Nanobody variants against a nucleotidyltransferase domain protein

The target was a polymerase beta nucleotidyltransferase domain-containing protein from Eubacteriales.

Target sequence: MKKINDTKDTVLQKIKEIAMKHEIKRVILFGSRARGDNSDVSDYDIAIHASSLTELEKTLFYHDIDEIETLKKIDIVYIDAETDKEFLYNISRDGVIIYE

Starting nanobody, numbered sequentially: DVQLVESGGGLVQPGGSLRLSCAASGRTFSDYPMGWFRQAPGKEREFIGAISRRGDRTYYAVSEKGRFTISRDNSKNTLYLQMNSLRPEDTAVYYCAAIVRLALLKYKEYNFYWGQGTLVTVSS

The two are predicted to dock like this:
């Protein structure tokens, strides 16, 4: 899985900063933006490893993400032991680690 | 400061429904994400779910399994919890809360502005 440590995308940079504050271990960009076939208005598809997070902790992280000033939709998917295996395969193939 | 008062609790039979309200006064209600919690006797306070400031996003604890719906009306400064298919294990004091983020100098620092609670008893 490819890694991007620095990005010029201000939305991705804000997601990274919020993830650090919430002690998220890994943030993965997936979907069209990760593949590079997106438009400027495409959603941000973000996967988070969530096995250590309570439901309240997930909610608080999402509240901070929701405060990012952007017109684009940021979709958060929490990865855990029950996550669909085909989805995990697609992320491993196409995903980009933006924070860990 | 914001003051929160829950209402709508009471005795209901299993399978029944209740709608709880949380009336806010004081500071601007629309500035706060809101949550519902409950506490059964002898148990820790349990998170039920939350709603964004604008009401356009809701979050539910997995245990609720689609029986509960959270909504808000910012024009009336009111938060709602619709509870359907009630079971005896839903018996608890229900609390609404305003979710307040503390200073950004420390990670995971949140505080809650709590209501006083409303009792829901589910019994045949």
């Amino acid at each position: 899985m490819k890694k991007i440590n620095d990005t010029k995308d201000t939305v991705l940079q804000k997601i990274k900063e919020i993830a650090m504050k919430h002690e998220i271990k890994r943030v993965i960009l997936f979907g069209s933006r990760a593949r590079g076939d997106n438009s400027d208005v495409s959603d941000y598809d973000i996967a988070i490893h969530a096995s250590s997070l309570t439901e309240l902790e997930k909610t608080l992280f999402y509240h901070d993400i929701d405060e990012i000033e952007t017109l684009k939709k940021i979709d958060i998917v929490y990865i855990d032991a029950e996550t669909d295996k085909e989805f995990l395969y697609n992320i491993s193939r196409d995903g980009v680690i933006i924070y860990e | 400061d914001v003051q929160l008062v829950e209402s709508g609790g009471g005795l209901v039979q299993p399978g029944g429904s209740l709608r709880l309200s949380c009336a806010a006064s004081g500071r601007t209600f629309s500035d706060y994400p809101m949550g519902w919690f409950r506490q059964a006797p002898g148990k820790e306070r349990e998170f039920i779910g939350a709603i964004s400031r604008r009401g356009d996003r809701t979050y539910y604890a997995v245990s609720e399994k689609g029986r509960f719906t959270i909504s808000r009306d910012n024009s009336k400064n009111t938060l709602y919890l619709q509870m359907n298919s009630l079971r005896p294990e839903d018996t608890a004091v229900y609390y609404c809360a305003a979710i307040v983020r503390l200073a950004l100098l420390k990670y995971k620092e949140y505080n809650f502005y709590w209501g006083q609670g409303t009792l829901v008893t589910v019994s045949s």

All structures and binding outcomes here were computed, and none was checked by experiment.

Variant 1. Outcome of the binder changes Leu102Gly, Tyr110Pro and Phe112Leu: a less stable predicted complex. In the starting CDR3, Tyr110 lay against target His22 and Leu60 and hydrogen-bonded to Asp64, Phe112 covered target Leu56, and Leu102 had no steady partner. No reliable pose emerged, perhaps because two rings were lost or because glycine and proline disturbed the loop.

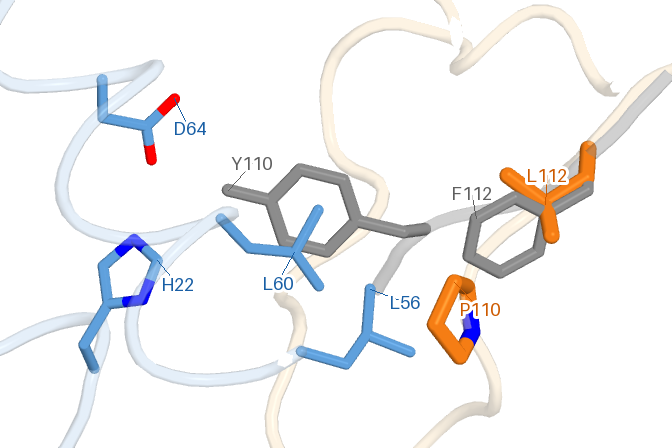
Tyr110Pro and Phe112Leu on the earlier pose, with old side chains gray, new ones orange, and target His22, Leu56, Leu60 and Asp64 blue. These views use one predicted model apiece and draw its polar contacts as dashes; a bond that most other predictions lack is treated as absent in the text.

Variant 2. With Arg101Ser and Tyr110Pro, predicted binding worsened. Arg101 had formed a salt bridge with target Asp64, though close to the like-charged target Lys21. The changes removed both partners of Asp64, which may explain why the binder could not be placed confidently.

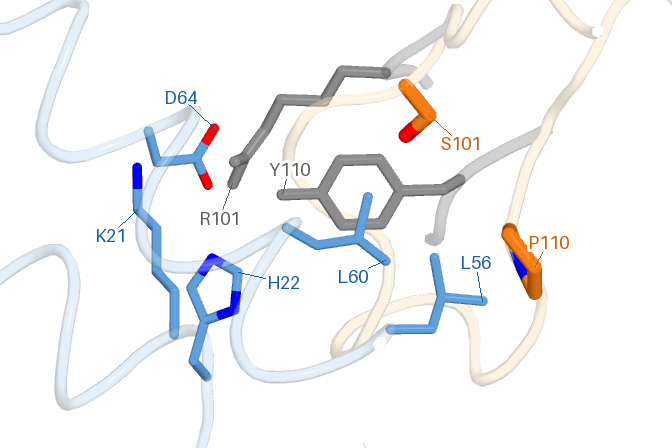
Arg101Ser and Tyr110Pro on the earlier pose, near target Lys21, Leu60 and Asp64.

Variant 3. Here Lys108Leu and Tyr110Asn lowered predicted binding. Leucine could not replace the salt bridge from Lys108 to target Glu23, and asparagine offered little surface for target His22 and Leu60. Either loss could have mattered, but the new pose was uncertain.

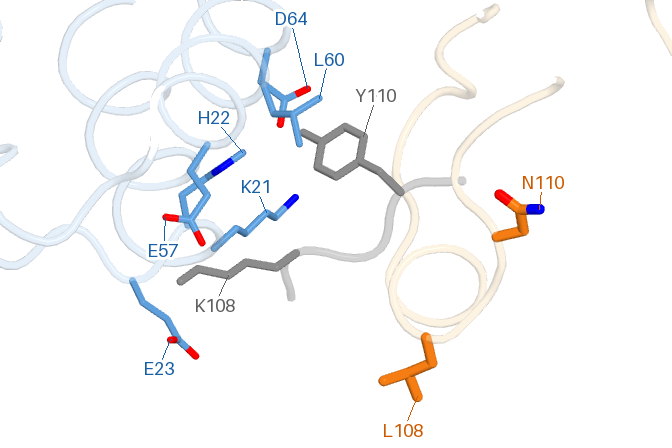
Lys108Leu and Tyr110Asn on the earlier pose, near target His22, Glu23 and Leu60.

Variant 4. Outcome of Pro33Ile: a more stable predicted complex. In CDR1, proline had only grazed target His63, whereas isoleucine packed against it, probably through its longer nonpolar reach. Binder Tyr59 also gained a hydrogen bond to target Asp66, while binder Arg57 let go of target Tyr62. This became the working design.

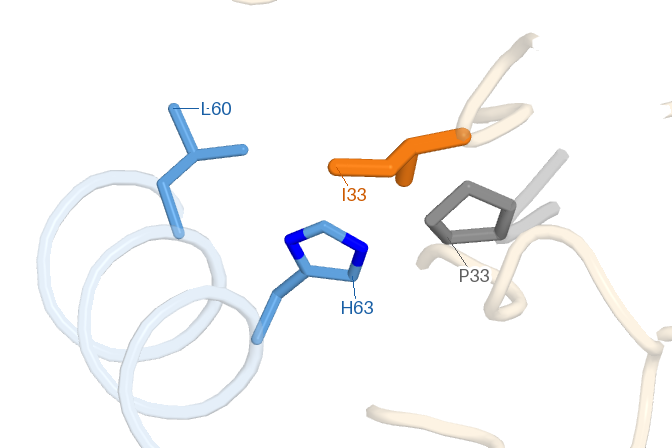
Pro33Ile beside target Leu60 and His63.

Variant 5. For Tyr59Leu, Leu104Trp and Tyr107Trp, the consequence was much worse predicted binding. Tyr59 had rested on target Thr59 and Tyr62 and bonded to Asp66, Tyr107 had met target Met20, Lys21 and Glu23, and Leu104 had brushed that lysine. Without a dependable pose, the loss of Tyr59 could not be separated from possible crowding by the tryptophans.

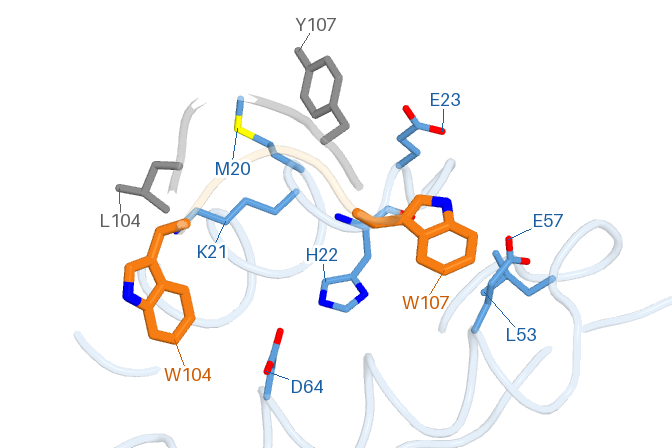
Leu104Trp and Tyr107Trp on the earlier pose, near target Met20, Lys21 and Glu23.

Variant 6. Here Ile99Ala, Lys108Tyr and Tyr110Asp sharply lowered predicted binding and left the pose unresolved. In the working design, Ile99 only skimmed target Leu60, and Lys108 target Lys21 and Glu57. Tyr110 had more to lose, and aspartate there may have repelled its former partner, target Asp64.

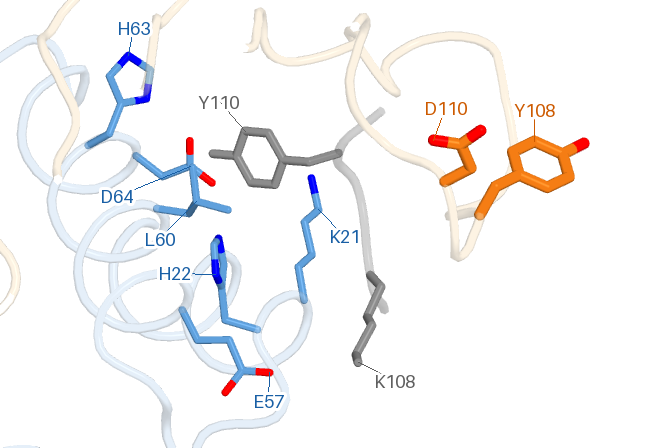
Lys108Tyr and Tyr110Asp on the earlier pose, near target Lys21, His22 and Asp64.

Variant 7. Outcome of Arg57Lys, Tyr110Ala and Phe112Tyr: predicted destabilization. Ala110 had no lasting contact, and Lys57 exchanged a salt bridge with target Asp66 for a hydrogen bond to its backbone. Tyr112 still covered target Leu56. New contacts from binder Lys106 to target Glu23 and binder Tyr107 to target His22 apparently did not compensate.

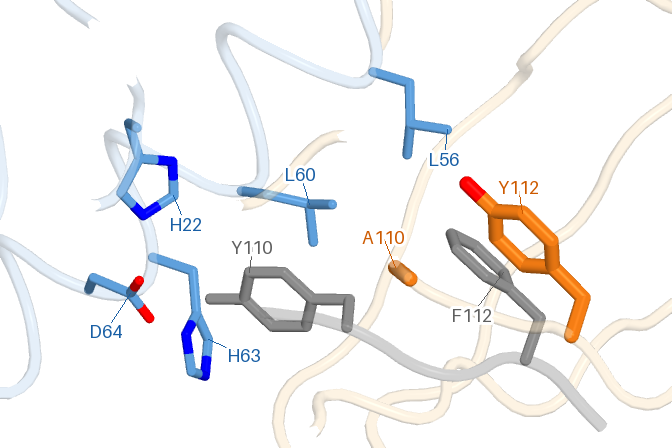
Tyr110Ala and Phe112Tyr with target His22, Leu56, Leu60 and Asp64.

Variant 8. With Arg57Lys, Arg101Leu and Lys108Arg, predicted binding improved. Arg108 settled against target Lys21, His22 and Asp64 and formed a salt bridge with the aspartate, a role suited to its broad, flat charged group. This plausibly outweighed the bridge to target Asp66 that Lys57 gave up. Leu101 found no steady partner, but Arg101 had by then hardly reached target Asp64. All three changes entered the working design.

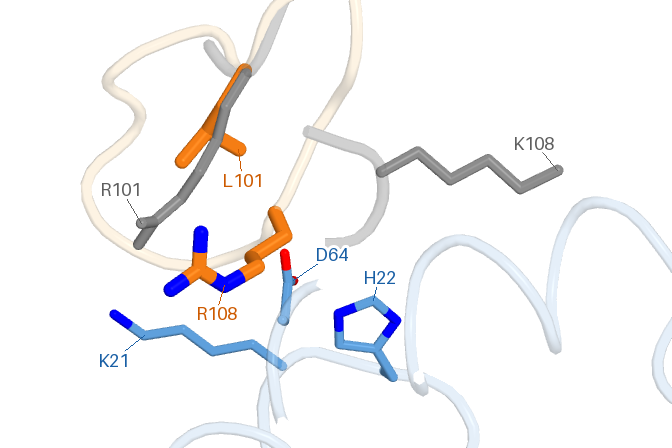
Lys108Arg and Arg101Leu near target Lys21, His22 and Asp64, with the old binder laid onto the new pose.

Variant 9. Here Tyr59Phe, Arg108Gln and Phe112Leu lowered predicted binding. Phe59 kept the ring contacts but lacked the hydroxyl for target Asp66. Neutral Gln108 hydrogen-bonded to target Lys21 in place of the bridge to Asp64, which also lost its bond from binder Tyr110. Leu112 scarcely reached target Leu56. Leaving both aspartates without these partners was a likely cost.

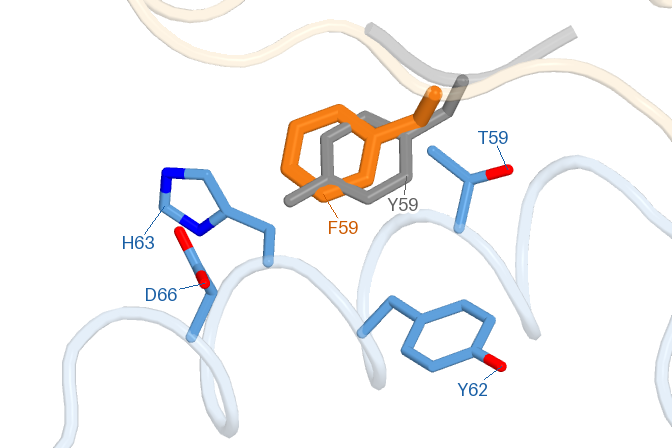
Tyr59Phe among target Thr59, Tyr62, His63 and Asp66.

Variant 10. Outcome of Ile33Leu, Tyr59Arg and Ile99Trp: about the same predicted stability, in a shifted pose. Leu33 stayed on target His63, and Trp99 packed against target Leu60. Arg59 left target Asp66 to binder Lys57, forming a salt bridge with target Glu55 and a hydrogen bond to Thr59. These gains seemed to balance the separation of Arg108 from target His22 and Asp64. The changes were not kept.

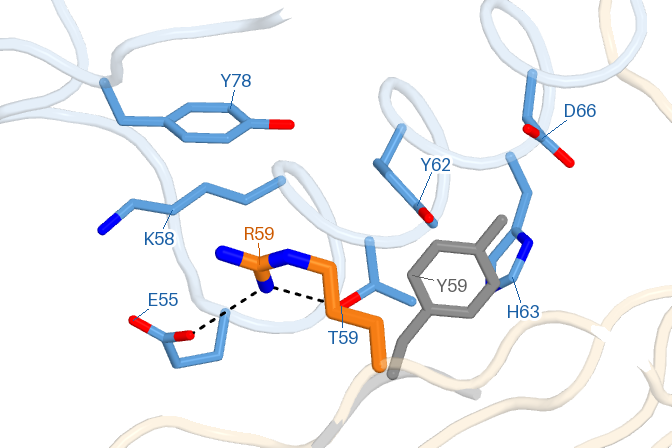
Tyr59Arg with target Glu55, Lys58, Thr59, Tyr62 and Asp66.

Variant 11. Following Ile33Val, Ser52Asp and Tyr110Trp, predicted binding worsened. Val33 still met target His63, which Ser52 had brushed, but Asp52 put a negative charge near target Glu67. Trp110 packed on target His22 and Leu60 without bonding to Asp64, and binder Arg108 lost its salt bridge. Repulsion and lost polar contacts probably outweighed a regained bridge from Lys57 to target Asp66.

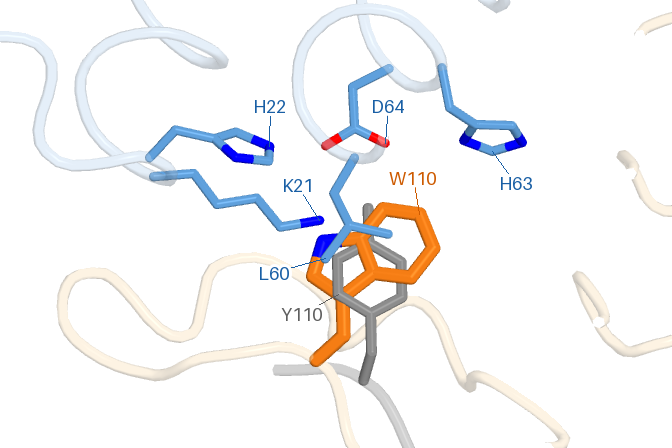
Tyr110Trp beside target His22, Leu60 and Asp64.

Variant 12. Here Ile33Leu and Phe112His lowered predicted binding. Leu33 preserved contact with target His63, but the smaller, more polar His112 only grazed target Leu56. Binder Arg108 and Tyr110 both lost their links to target Asp64, so part of the cost may have been indirect.

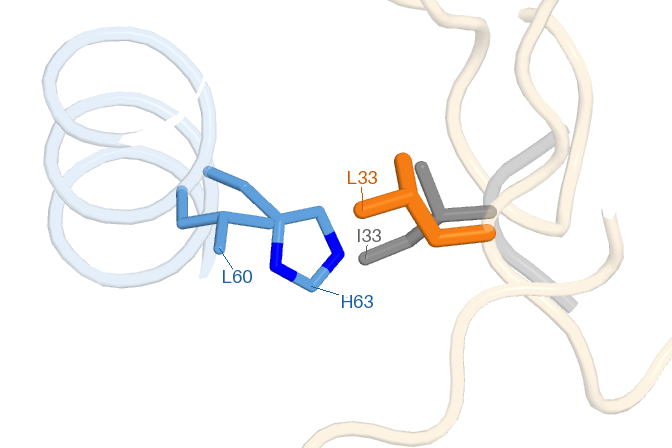
Ile33Leu beside target Leu60 and His63.

Variant 13. Outcome of Arg108Tyr and Tyr110Pro: a less stable modelled complex. Tyr108 still lay against target Lys21 and His22, Pro110 met target Leu60, and binder Val62 gained contact with target Glu55. Neither new side chain engaged target Asp64, suggesting that packing alone was insufficient here.

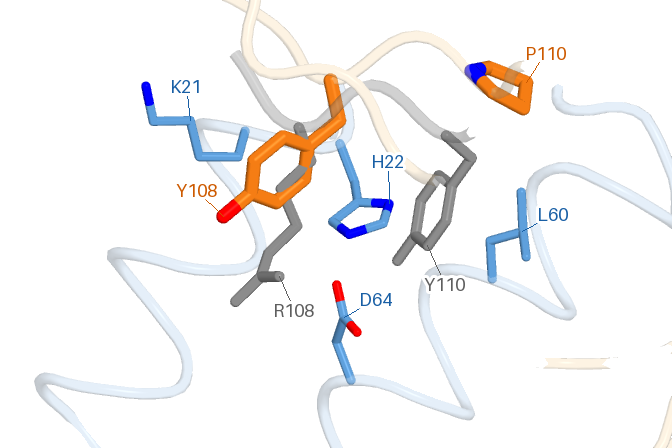
Arg108Tyr and Tyr110Pro with target Lys21, His22, Leu60 and Asp64.

Variant 14. With Ile33Asn, Tyr59Asn and Phe112Met, predicted binding worsened greatly, and no trustworthy pose remained. Short, polar asparagines were probably poor substitutes for side chains that had covered target Thr59, Tyr62 and His63 and reached Asp66. Methionine also replaced the ring on target Leu56.

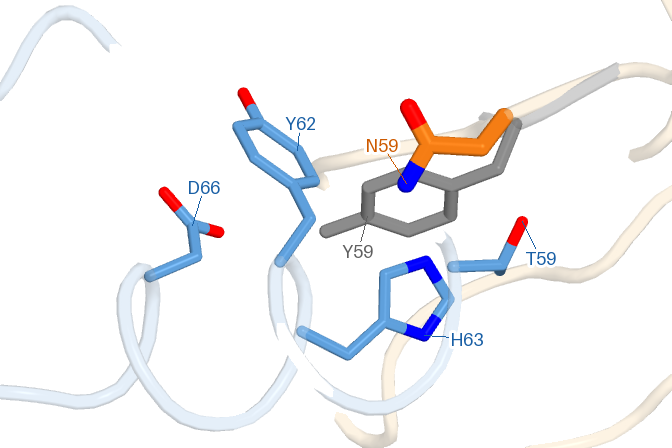
Tyr59Asn with target Thr59, Tyr62, His63 and Asp66.

Variant 15. Here Ala50Thr and Ser52Lys lowered predicted binding. Both CDR2 positions had been marginal contacts. Thr50 now packed on target Thr59 and hydrogen-bonded to His63, while Lys52 and binder Lys57 formed salt bridges with target Asp66. Binder Ala61 and Arg108 lost packing on target Glu55 and Asp64, respectively, but the contacts did not clearly explain the decline.

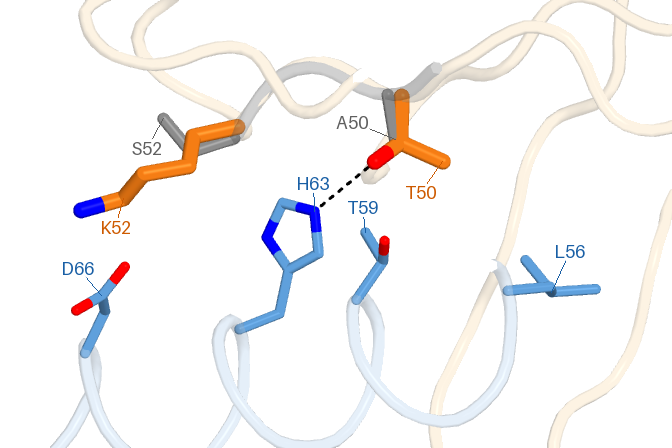
Ala50Thr and Ser52Lys near target Thr59, His63 and Asp66.

Variant 16. Outcome of Arg108His and Tyr110Glu: strong predicted destabilization. The pose shifted, and neither new residue held a steady contact where the old pair had spanned target Lys21, His22, Leu60 and Asp64. Removing a positive charge and adding a negative one near that aspartate may have driven the loop away.

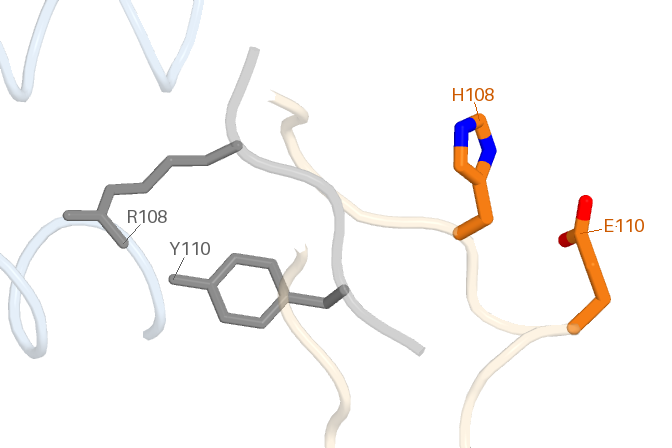
Arg108His and Tyr110Glu, with the old binder laid onto the new pose and no target residue close enough to draw.

Variant 17. For the reversion Ile33Pro, the consequence was much worse predicted binding. Proline still packed against target His63, and the only contact lost was between binder Ala61 and target Glu55. This single change confirmed the modelled preference for isoleucine, although the contacts did not account for its size.

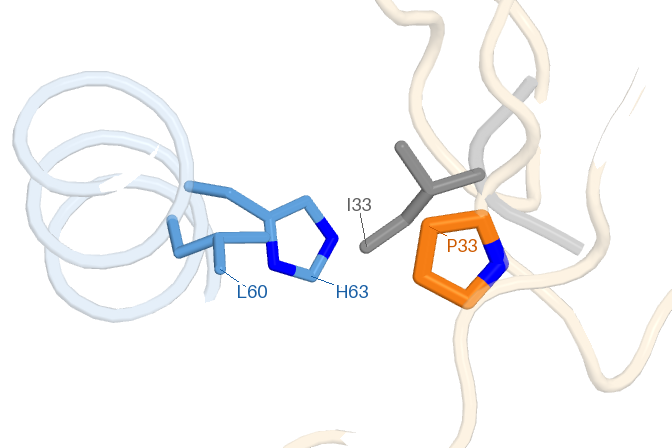
Ile33Pro beside target Leu60 and His63.

Variant 18. Here Ser52Thr and Arg108Trp greatly lowered predicted binding, leaving the placement uncertain. Ser52 had merely brushed target His63, so the likelier cause was the bulky, neutral tryptophan, which could not reproduce the salt bridge to target Asp64.

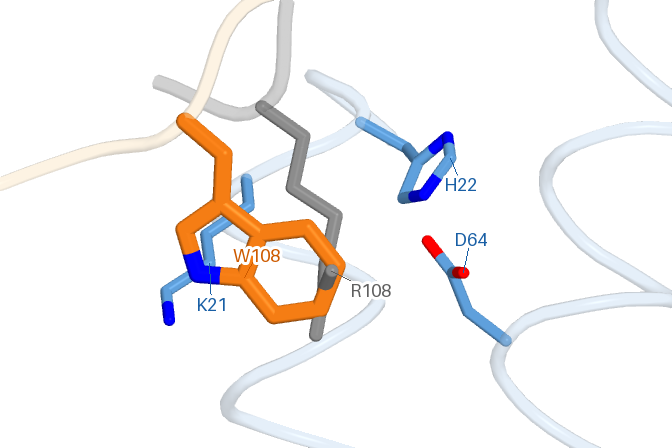
Arg108Trp on the earlier pose, near target Lys21, His22 and Asp64.

Variant 19. Outcome of Asn111Gln and Phe112Leu: a more stable predicted complex. Position 111 had no steady contact before or after, and Leu112 made less contact with target Leu56 than phenylalanine had. Binder Val62 gained packing and a backbone hydrogen bond with target Glu55, and binder Leu101 reached target Leu60. Meanwhile, binder Phe37 left target Leu56, and target Asp64 lost its Tyr110 bond and Arg108 packing but kept the salt bridge. The benefit seemed indirect and could not be assigned to either change. Both were kept.

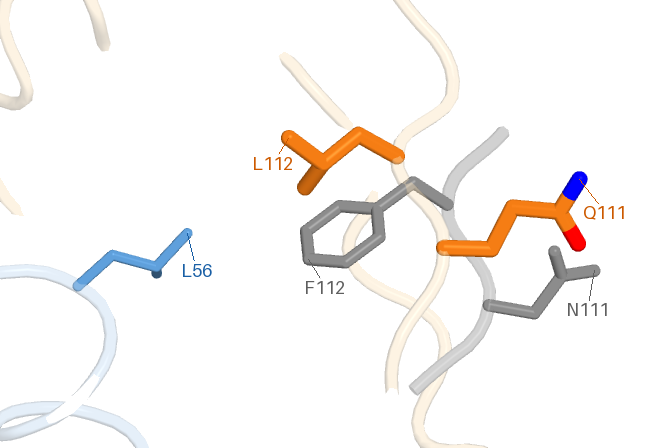
Asn111Gln and Phe112Leu near target Leu56.

Variant 19 was the best design overall, with a confidently modelled interface and far better predicted binding than the start. It carried Pro33Ile, Arg57Lys, Arg101Leu, Lys108Arg, Asn111Gln and Phe112Leu.

Final sequence: DVQLVESGGGLVQPGGSLRLSCAASGRTFSDYIMGWFRQAPGKEREFIGAISRRGDKTYYAVSEKGRFTISRDNSKNTLYLQMNSLRPEDTAVYYCAAIVLLALLKYREYQLYWGQGTLVTVSS

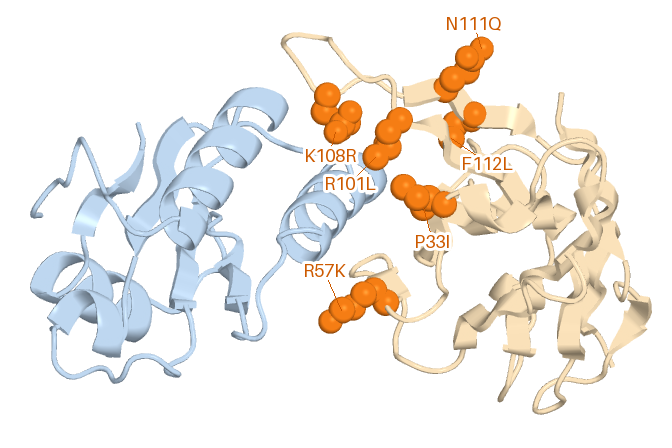
The final complex, with the target pale blue, the binder pale orange and side chains that differ from the start as orange spheres.

The predictions favored a binder that covered the target's helical face from Glu55 to Asp66 and supplied polar partners for its acids. This meant isoleucine at binder position 33 against target His63, and tyrosine at 59, with its ring on target Thr59, Tyr62 and His63 and its hydroxyl at Asp66. Framework Phe47, Ala61 and Val62 held the target's Glu55 end. In CDR3, they favored arginine at 108, spanning target Lys21, His22 and Asp64, and tyrosine at 110 on target Leu56 and Leu60, supported by binder Leu101. The hydrogen bond from Tyr110 and the ring at 112 were dispensable in the final design. Only position 33 was changed alone, so the other preferences remained inferences.

The predictions argued against proline at binder position 33, any tested replacement of Arg108 or Tyr110, and acidic side chains near target Asp64 or Glu67. They also gave no support to enlarging binder Ala50 and Ser52, even when doing so added contacts.